# Mutating a minibinder against a DUF2845 domain-containing protein

The target is a DUF2845 domain-containing protein from uncultured Desulfobacter sp.

Target sequence: MRSYVNTYAFRCGDGKRNLASEGQHKYQILKDCGPPVSKEIVGVDESRGVYRIVEEWLYIINERGSKQMYLIKFDDKGIAVKIDWLGKQI

Starting binder: HYVDGKPVGSLAYSEKKVRKILKVKDKKISAKELGRRFAEKFKKENPNVKEVKFRVFRAFDGENYIIIYLYN

Predicted complex (target, then binder):
Amino acid sequence: MRSYVNTYAFRCGDGKRNLASEGQHKYQILKDCGPPVSKEIVGVDESRGVYRIVEEWLYIINERGSKQMYLIKFDDKGIAVKIDWLGKQI
Amino acid sequence: HYVDGKPVGSLAYSEKKVRKILKVKDKKISAKELGRRFAEKFKKENPNVKEVKFRVFRAFDGENYIIIYLYN
């Protein structure tokens, strides 16, 4: 059973004219979508002798009268490596 | 706290909604404790789900959101 499909992108910005998608740099997403409602640093990886900070941004997007929540996960180079749809805000 | 693994689904709730469901009016009860209680209640009421985890996000406007992650 599968309840959710992995999300690769969502529309954002004025008039929903922009697209936040995996592979984009966080500064392009910030420019196109504006500030997220929440930011969090979620880890530091020391296993390879290199610190990697994984950062996550939460967006709430109005889609035809409902609020949809998306989480963007960034690698330590600022690239969106995963976009998750978290569901309709209840 | 980071939620790892691959959930089969998630549900997003505002803190206000969780407080209504749990009937918790005491403002001293944190959003983390609300998330813990709600995840426990959700698992009890949904026995076909093997594991329920939660995560709290605090938005910059001060609203808390509680995300429930479901696992099979």
């Amino acid at each position: 059973m599968r309840s959710y499909v992995n999300t690769y992108a969502f529309r954002c910005g004025d008039g929903k004219r922009n697209l936040a998608s995996e592979g984009q740099h966080k500064y392009q997403i910030l420019k196109d979508c504006g500030p997220p409602v929440s930011k969090e640093i979620v880890g530091v990886d020391e296993s390879r002798g290199v610190y990697r900070i994984v950062e996550e941004w939460l967006y709430i997007i109005n889609e035809r009268g409902s609020k949809q929540m998306y989480l963007i996960k960034f690698d330590d180079k600022g690239i969106a490596v995963k976009i998750d749809w978290l569901g309709k805000q209840i | 706290h980071y939620v790892d693994g691959k959930p089969v689904g998630s549900l997003a709730y505002s803190e206000k909604k969780v407080r209504k469901i749990l009937k918790v009016k005491d403002k001293k009860i944190s959003a983390k404790e609300l998330g813990r209680r709600f995840a426990e209640k959700f698992k009890k009421e949904n026995p076909n789900v093997k594991e329920v985890k939660f995560r709290v996000f605090r938005a910059f406007d001060g609203e808390n959101y509680i995300i429930i992650y479901l696992y099979n």

All structures and changes in binding described here are computed predictions, and none has been checked by experiment.

## Y to L at position 2, Y to F at position 69

The binder's loop residue Y2 rests on target V42, while its strand residue Y69 only grazes target L71 and L86. What happens when both become purely hydrophobic?

Result: The mutant ranks far lower than the parent, the best design so far. No reliable binding pose emerges. Leucine may cover V42 less well, or the Y69 hydroxyl may matter, but the effects cannot be separated.

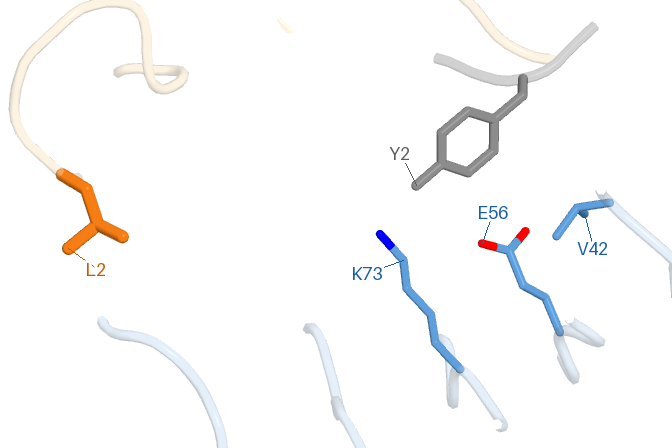
Y to L at position 2, overlaid on the parent's pose, with the old side chain gray, the new one orange and target V42, E56 and K73 blue. Here and below, any dashes link polar atoms that lie close in one sampled model; the text follows the consensus of the predictions, so the two can differ.

## K to R at position 17, R to L at position 58

Binder K17, in the first helix, lies against target I90, and the backbone of loop residue R58 hydrogen-bonds to target S38. How does the design respond to these swaps?

Result: Predicted binding is worse, and the mutant's placement is uncertain. Leucine could in principle keep a backbone bond, so the parent's contacts offer no clear explanation.

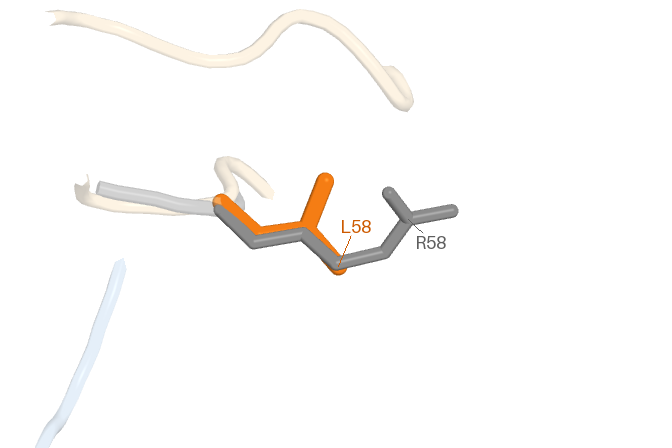
R to L at position 58, with no target residue near enough to draw.

## R to I at position 55

On the binder's second strand, R55 forms salt bridges with target E40 and E56. What does a hydrophobic side chain do here?

Result: This mutant ranks far lower and has no dependable pose. Isoleucine cannot pair with the glutamates, which suggests that this acidic patch needs a positive partner.

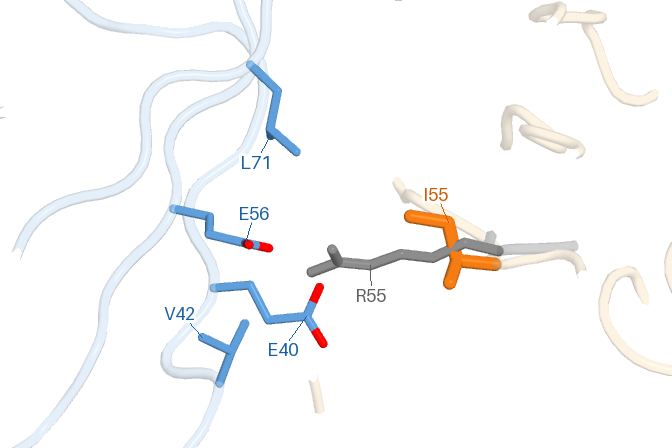
R to I at position 55, overlaid on the parent's pose, with target E40, V42, E56 and L71.

## K to R at position 17, A to L at position 59

Binder K17 touches target I90, and A59, in a loop, touches target V37. What follows from enlarging both?

Result: The mutant is predicted to bind worse. R17 hardly reaches I90, while L59 stays on V37. Binder Y65 gains a hydrogen bond to target Q89 but leaves target I60. Weaker hydrophobic packing may be the cost, from either mutation.

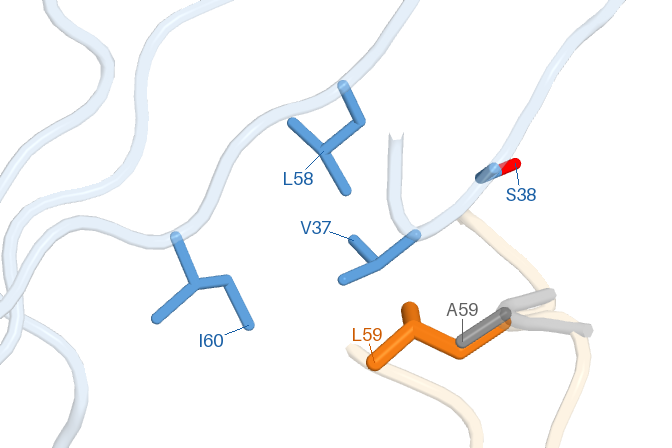
A to L at position 59, with target V37, S38, L58 and I60.

## S to F at position 10, Y to L at position 13

In the binder's first strand, S10 hydrogen-bonds to the backbone of target L86, and Y13 leans on target I90. How do two nonpolar replacements fare?

Result: They rank far lower, and the model finds no convincing pose. Phenylalanine lacks serine's hydroxyl and may crowd the site, though losing the ring at 13 could also contribute.

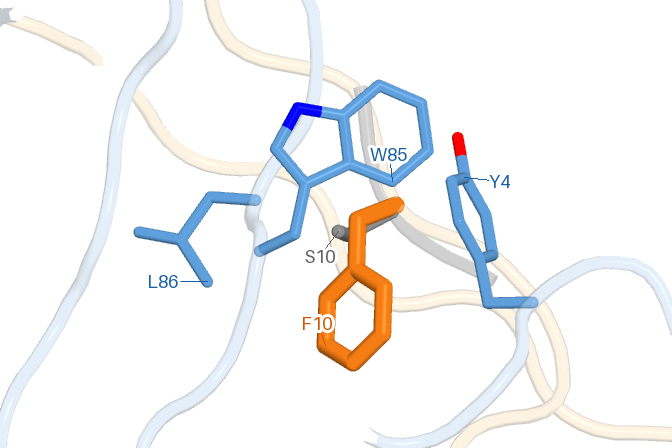
S to F at position 10, overlaid on the parent's pose, with target Y4, W85 and L86.

## I to V at position 67

Binder I67, on the third strand, contacts target M69 and L86. What is the effect of removing one carbon?

Result: Predicted binding improves, and this mutant becomes the parent. V67 keeps L86 and gives up M69, while binder F57 now reaches L86 too. The shorter side chain may let the neighboring ring settle closer.

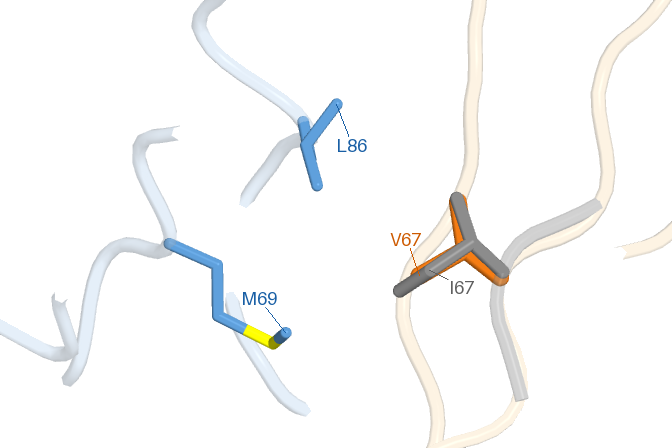
I to V at position 67, with target M69 and L86.

## P to E at position 7, A to M at position 59

The binder's loop residue P7 just brushes target Y4, and A59 sits against target V37. How do longer, flexible side chains affect the design?

Result: The mutant ranks far lower, with no trustworthy pose. Removing proline may loosen its loop. Alternatively, position 59 may have little room, which would also fit the leucine mutant.

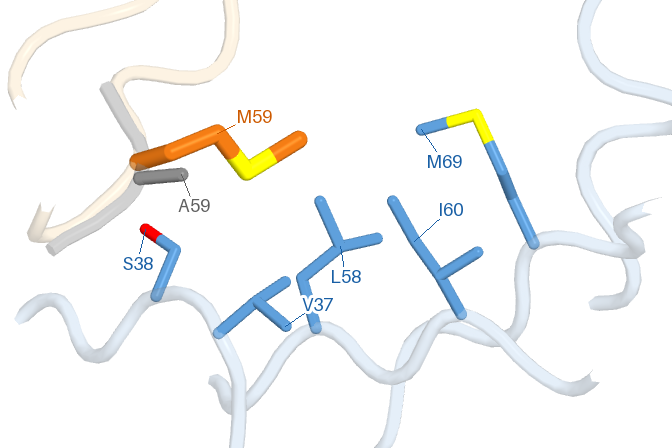
A to M at position 59, with target V37, S38, L58, I60 and M69.

## S to T at position 10, R to Y at position 58

Binder S10 hydrogen-bonds to the target's L86 backbone, and the R58 backbone bonds to target S38. What do threonine and tyrosine make of these sites?

Result: The pair ranks higher, and both mutations carry forward. The hydrogen bonds persist, and T10 adds packing against target Y4 and L86, although binder V67 loses L86. Threonine plausibly helps by adding a methyl group while keeping a hydroxyl, but Y58 may share the credit.

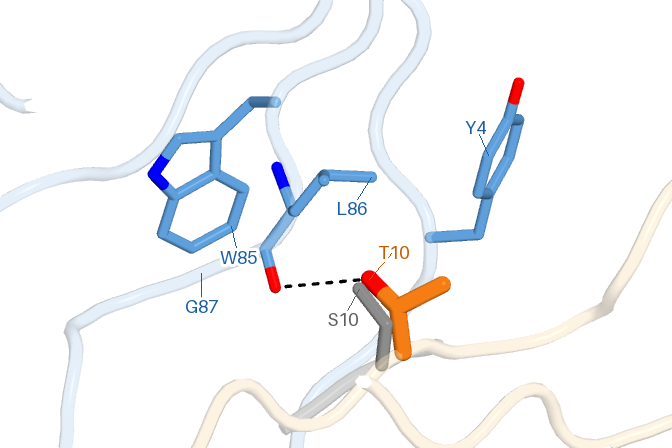
S to T at position 10, with target Y4, W85, L86 and G87.

## T to I at position 10, N to G at position 48

Binder T10 both packs and hydrogen-bonds at target L86 and touches Y4, while loop residue N48 has no lasting target contact. How does this pair compare with the parent?

Result: It is predicted to bind worse. I10 retains the packing and gains a backbone bond with target R2, but the bond to L86 disappears. As with phenylalanine, the missing hydroxyl is a likely cause. G48 stays off the target but could affect the fold.

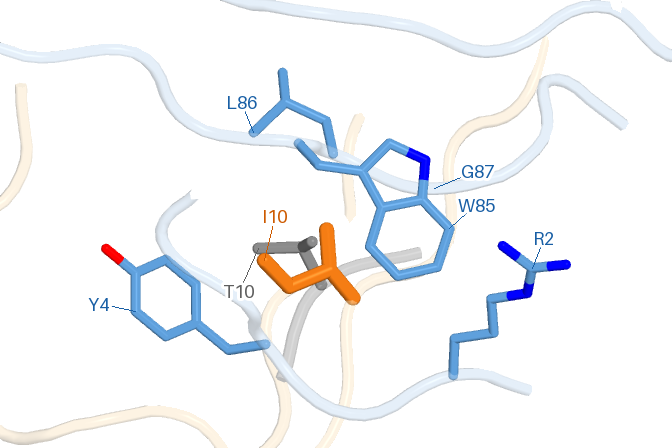
T to I at position 10, with target R2, Y4, W85, L86 and G87.

## K to E at position 17, F to M at position 60

Binder K17 lies on target I90. In a binder loop, F60 covers target V37, S38 and K39 and shares a backbone hydrogen bond with V37. What comes of reversing one charge and replacing the ring?

Result: The ranking falls. E17 leaves the target, and M60 keeps the backbone bond but stops packing on V37. Binder P7 and T10 also lose target Y4. Both mutations appear to reduce hydrophobic contact.

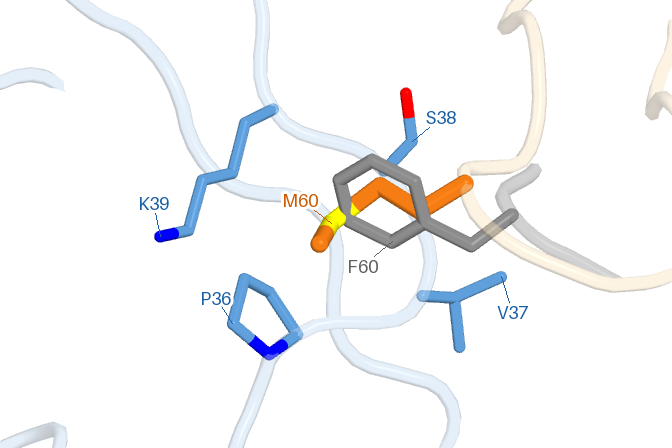
F to M at position 60, with target P36, V37, S38 and K39.

## V to M at position 3, F to Q at position 57

The binder's loop residue V3 makes no consistent target contact, whereas F57, on the second strand, nestles against target L58, L71 and L86. What happens with methionine and glutamine in their places?

Result: Predicted binding is far worse, and no pose is reliable. A polar amide suits a leucine patch poorly, so Q57 is the likelier cause, though it is not tested alone.

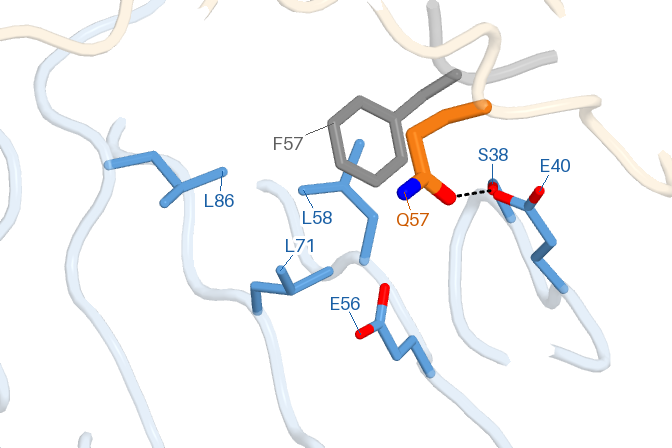
F to Q at position 57, with target S38, E40, E56, L58, L71 and L86.

## A to S at position 12

In the first strand, binder A12 touches target M69 and pairs its backbone with target I90. What does adding a hydroxyl do?

Result: The mutant ranks lower. S12 keeps those contacts and adds a hydrogen bond to the target's L86 backbone, but binder S14 loses its backbone bond with I90. The new bond may come at the expense of strand alignment.

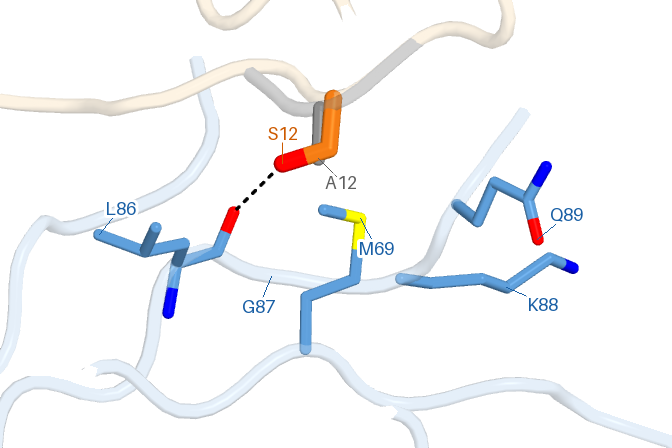
A to S at position 12, with target M69, L86, G87, K88 and Q89.

## K to M at position 17, Y to F at position 65

Binder K17 meets target I90, and Y65, on the third strand, lies across target I60, M69 and Q89. How does the design fare without their polar tips?

Result: It is predicted to bind better and becomes the parent. M17 and F65 touch the same residues as before, so the contacts alone do not explain the gain. Either mutation may lower the cost of burying a side chain against largely hydrophobic partners.

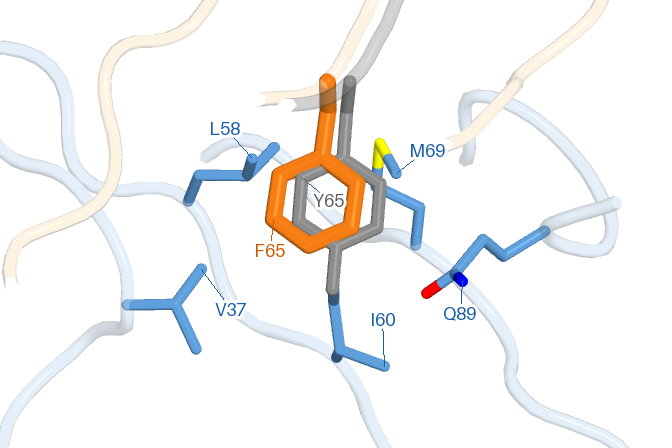
Y to F at position 65, with target V37, L58, I60, M69 and Q89.

## Y to T at position 13, F to V at position 65

Binder Y13 covers target I90, and F65 spans target I60, M69 and Q89. What changes when small, branched side chains replace both rings?

Result: The mutant ranks far lower. T13 scarcely meets I90, and V65 touches only target L58 and M69. Binder S14 loses its bond to I90, T10 stops packing on L86, and F60 on V37. New contacts with target M1 and R2 do not compensate. The smaller side chains probably let the interface shift.

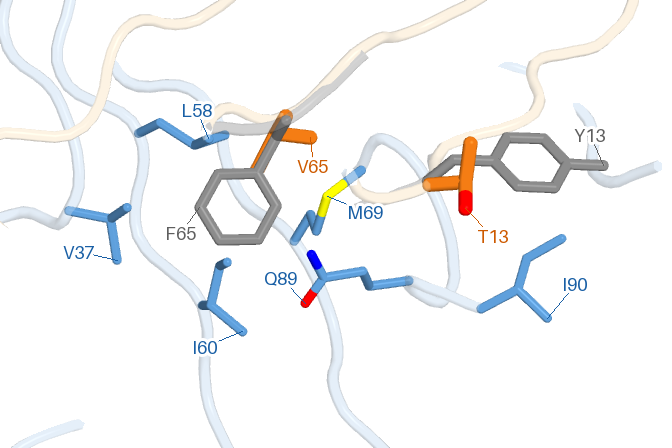
F to V at position 65 and Y to T at position 13, with target V37, L58, I60, M69, Q89 and I90.

## A to G at position 12

The methyl group of binder A12 rests on target M69, and its backbone bonds to I90. What follows from removing the methyl?

Result: The mutant is predicted to bind far worse. G12 keeps the backbone bond but loses M69. Binder S14 and M17 let go of I90, and F60 of S38, while binder F65, V67 and L70 pick up target V37, M69 and M1, respectively. Alanine probably fills a small space and steadies the strand better than flexible glycine or polar serine.

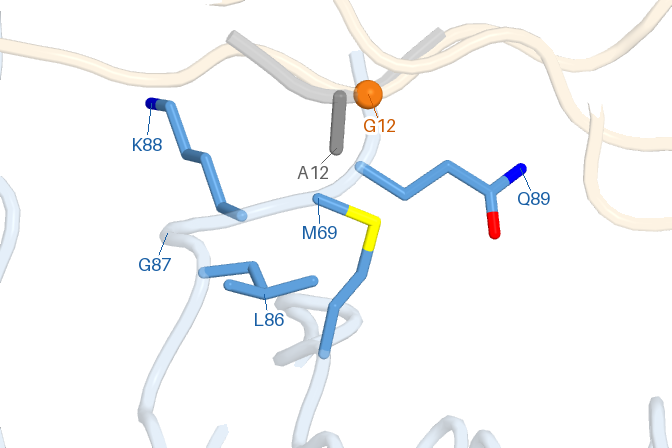
A to G at position 12, with target M69, L86, G87, K88 and Q89.

## K to E at position 6, F to L at position 65

The binder's loop residue K6 has no regular target partner, while F65 contacts target I60, M69 and Q89. How do an acid and an aliphatic side chain perform here?

Result: They rank lower than the parent. E6 gains a hydrogen bond to target Y4 and a salt bridge with target K82, and L65 keeps the ring's partners. These contacts do not account for the drop, although leucine, like valine, may fill the site less well than phenylalanine.

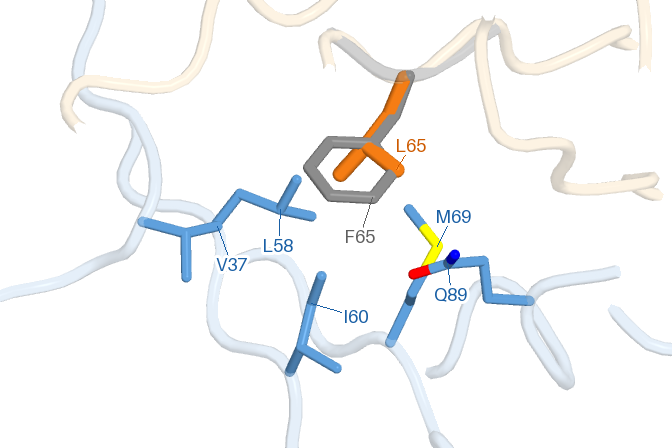
F to L at position 65, with target V37, L58, I60, M69 and Q89.

## What this target wants from a binder

The best design carries S to T at position 10, K to M at position 17, R to Y at position 58, Y to F at position 65 and I to V at position 67. It ranks far higher than the starting binder, and its interface is predicted with confidence.

Final binder: HYVDGKPVGTLAYSEKMVRKILKVKDKKISAKELGRRFAEKFKKENPNVKEVKFRVFYAFDGENFIVIYLYN

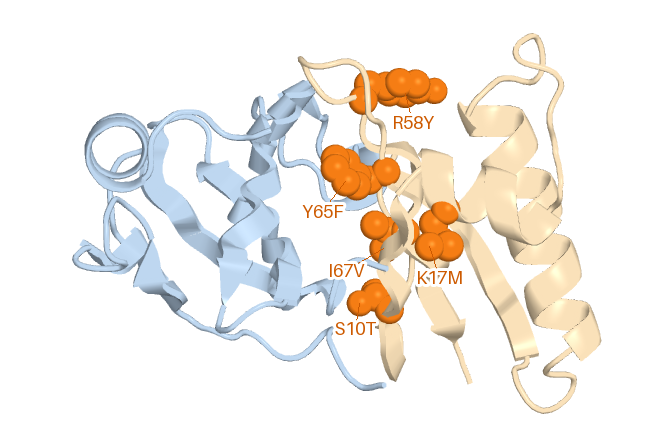
The whole final complex, with the target pale blue, the binder pale orange and the side chains that differ from the start as orange spheres.

The predictions favor a binder strand that pairs with target I90 through the backbones of positions 12 and 14, with alanine at 12 against target M69. Binder Y13 and M17 cover I90, and position 10 suits a small hydroxyl-bearing residue that bonds to the target's L86 backbone.

They also favor arginine at binder position 55, facing target E40 and E56, and rings on the hydrophobic surface: F57 on the target's leucines, F60 over target V37 to K39, and F65 on target I60 and M69. Valine is preferred to isoleucine at binder position 67, and the backbones of 58 and 60 bond to target S38 and V37.

The clearest things to avoid, each tested alone, are replacing the charge at 55 with a hydrophobe and putting glycine or serine at 12. Paired mutations argue more tentatively against losing the hydroxyl at 10, adding bulk at 59, placing a charge at 17, or replacing the rings at 13, 57, 60 and 65 with nonaromatic side chains.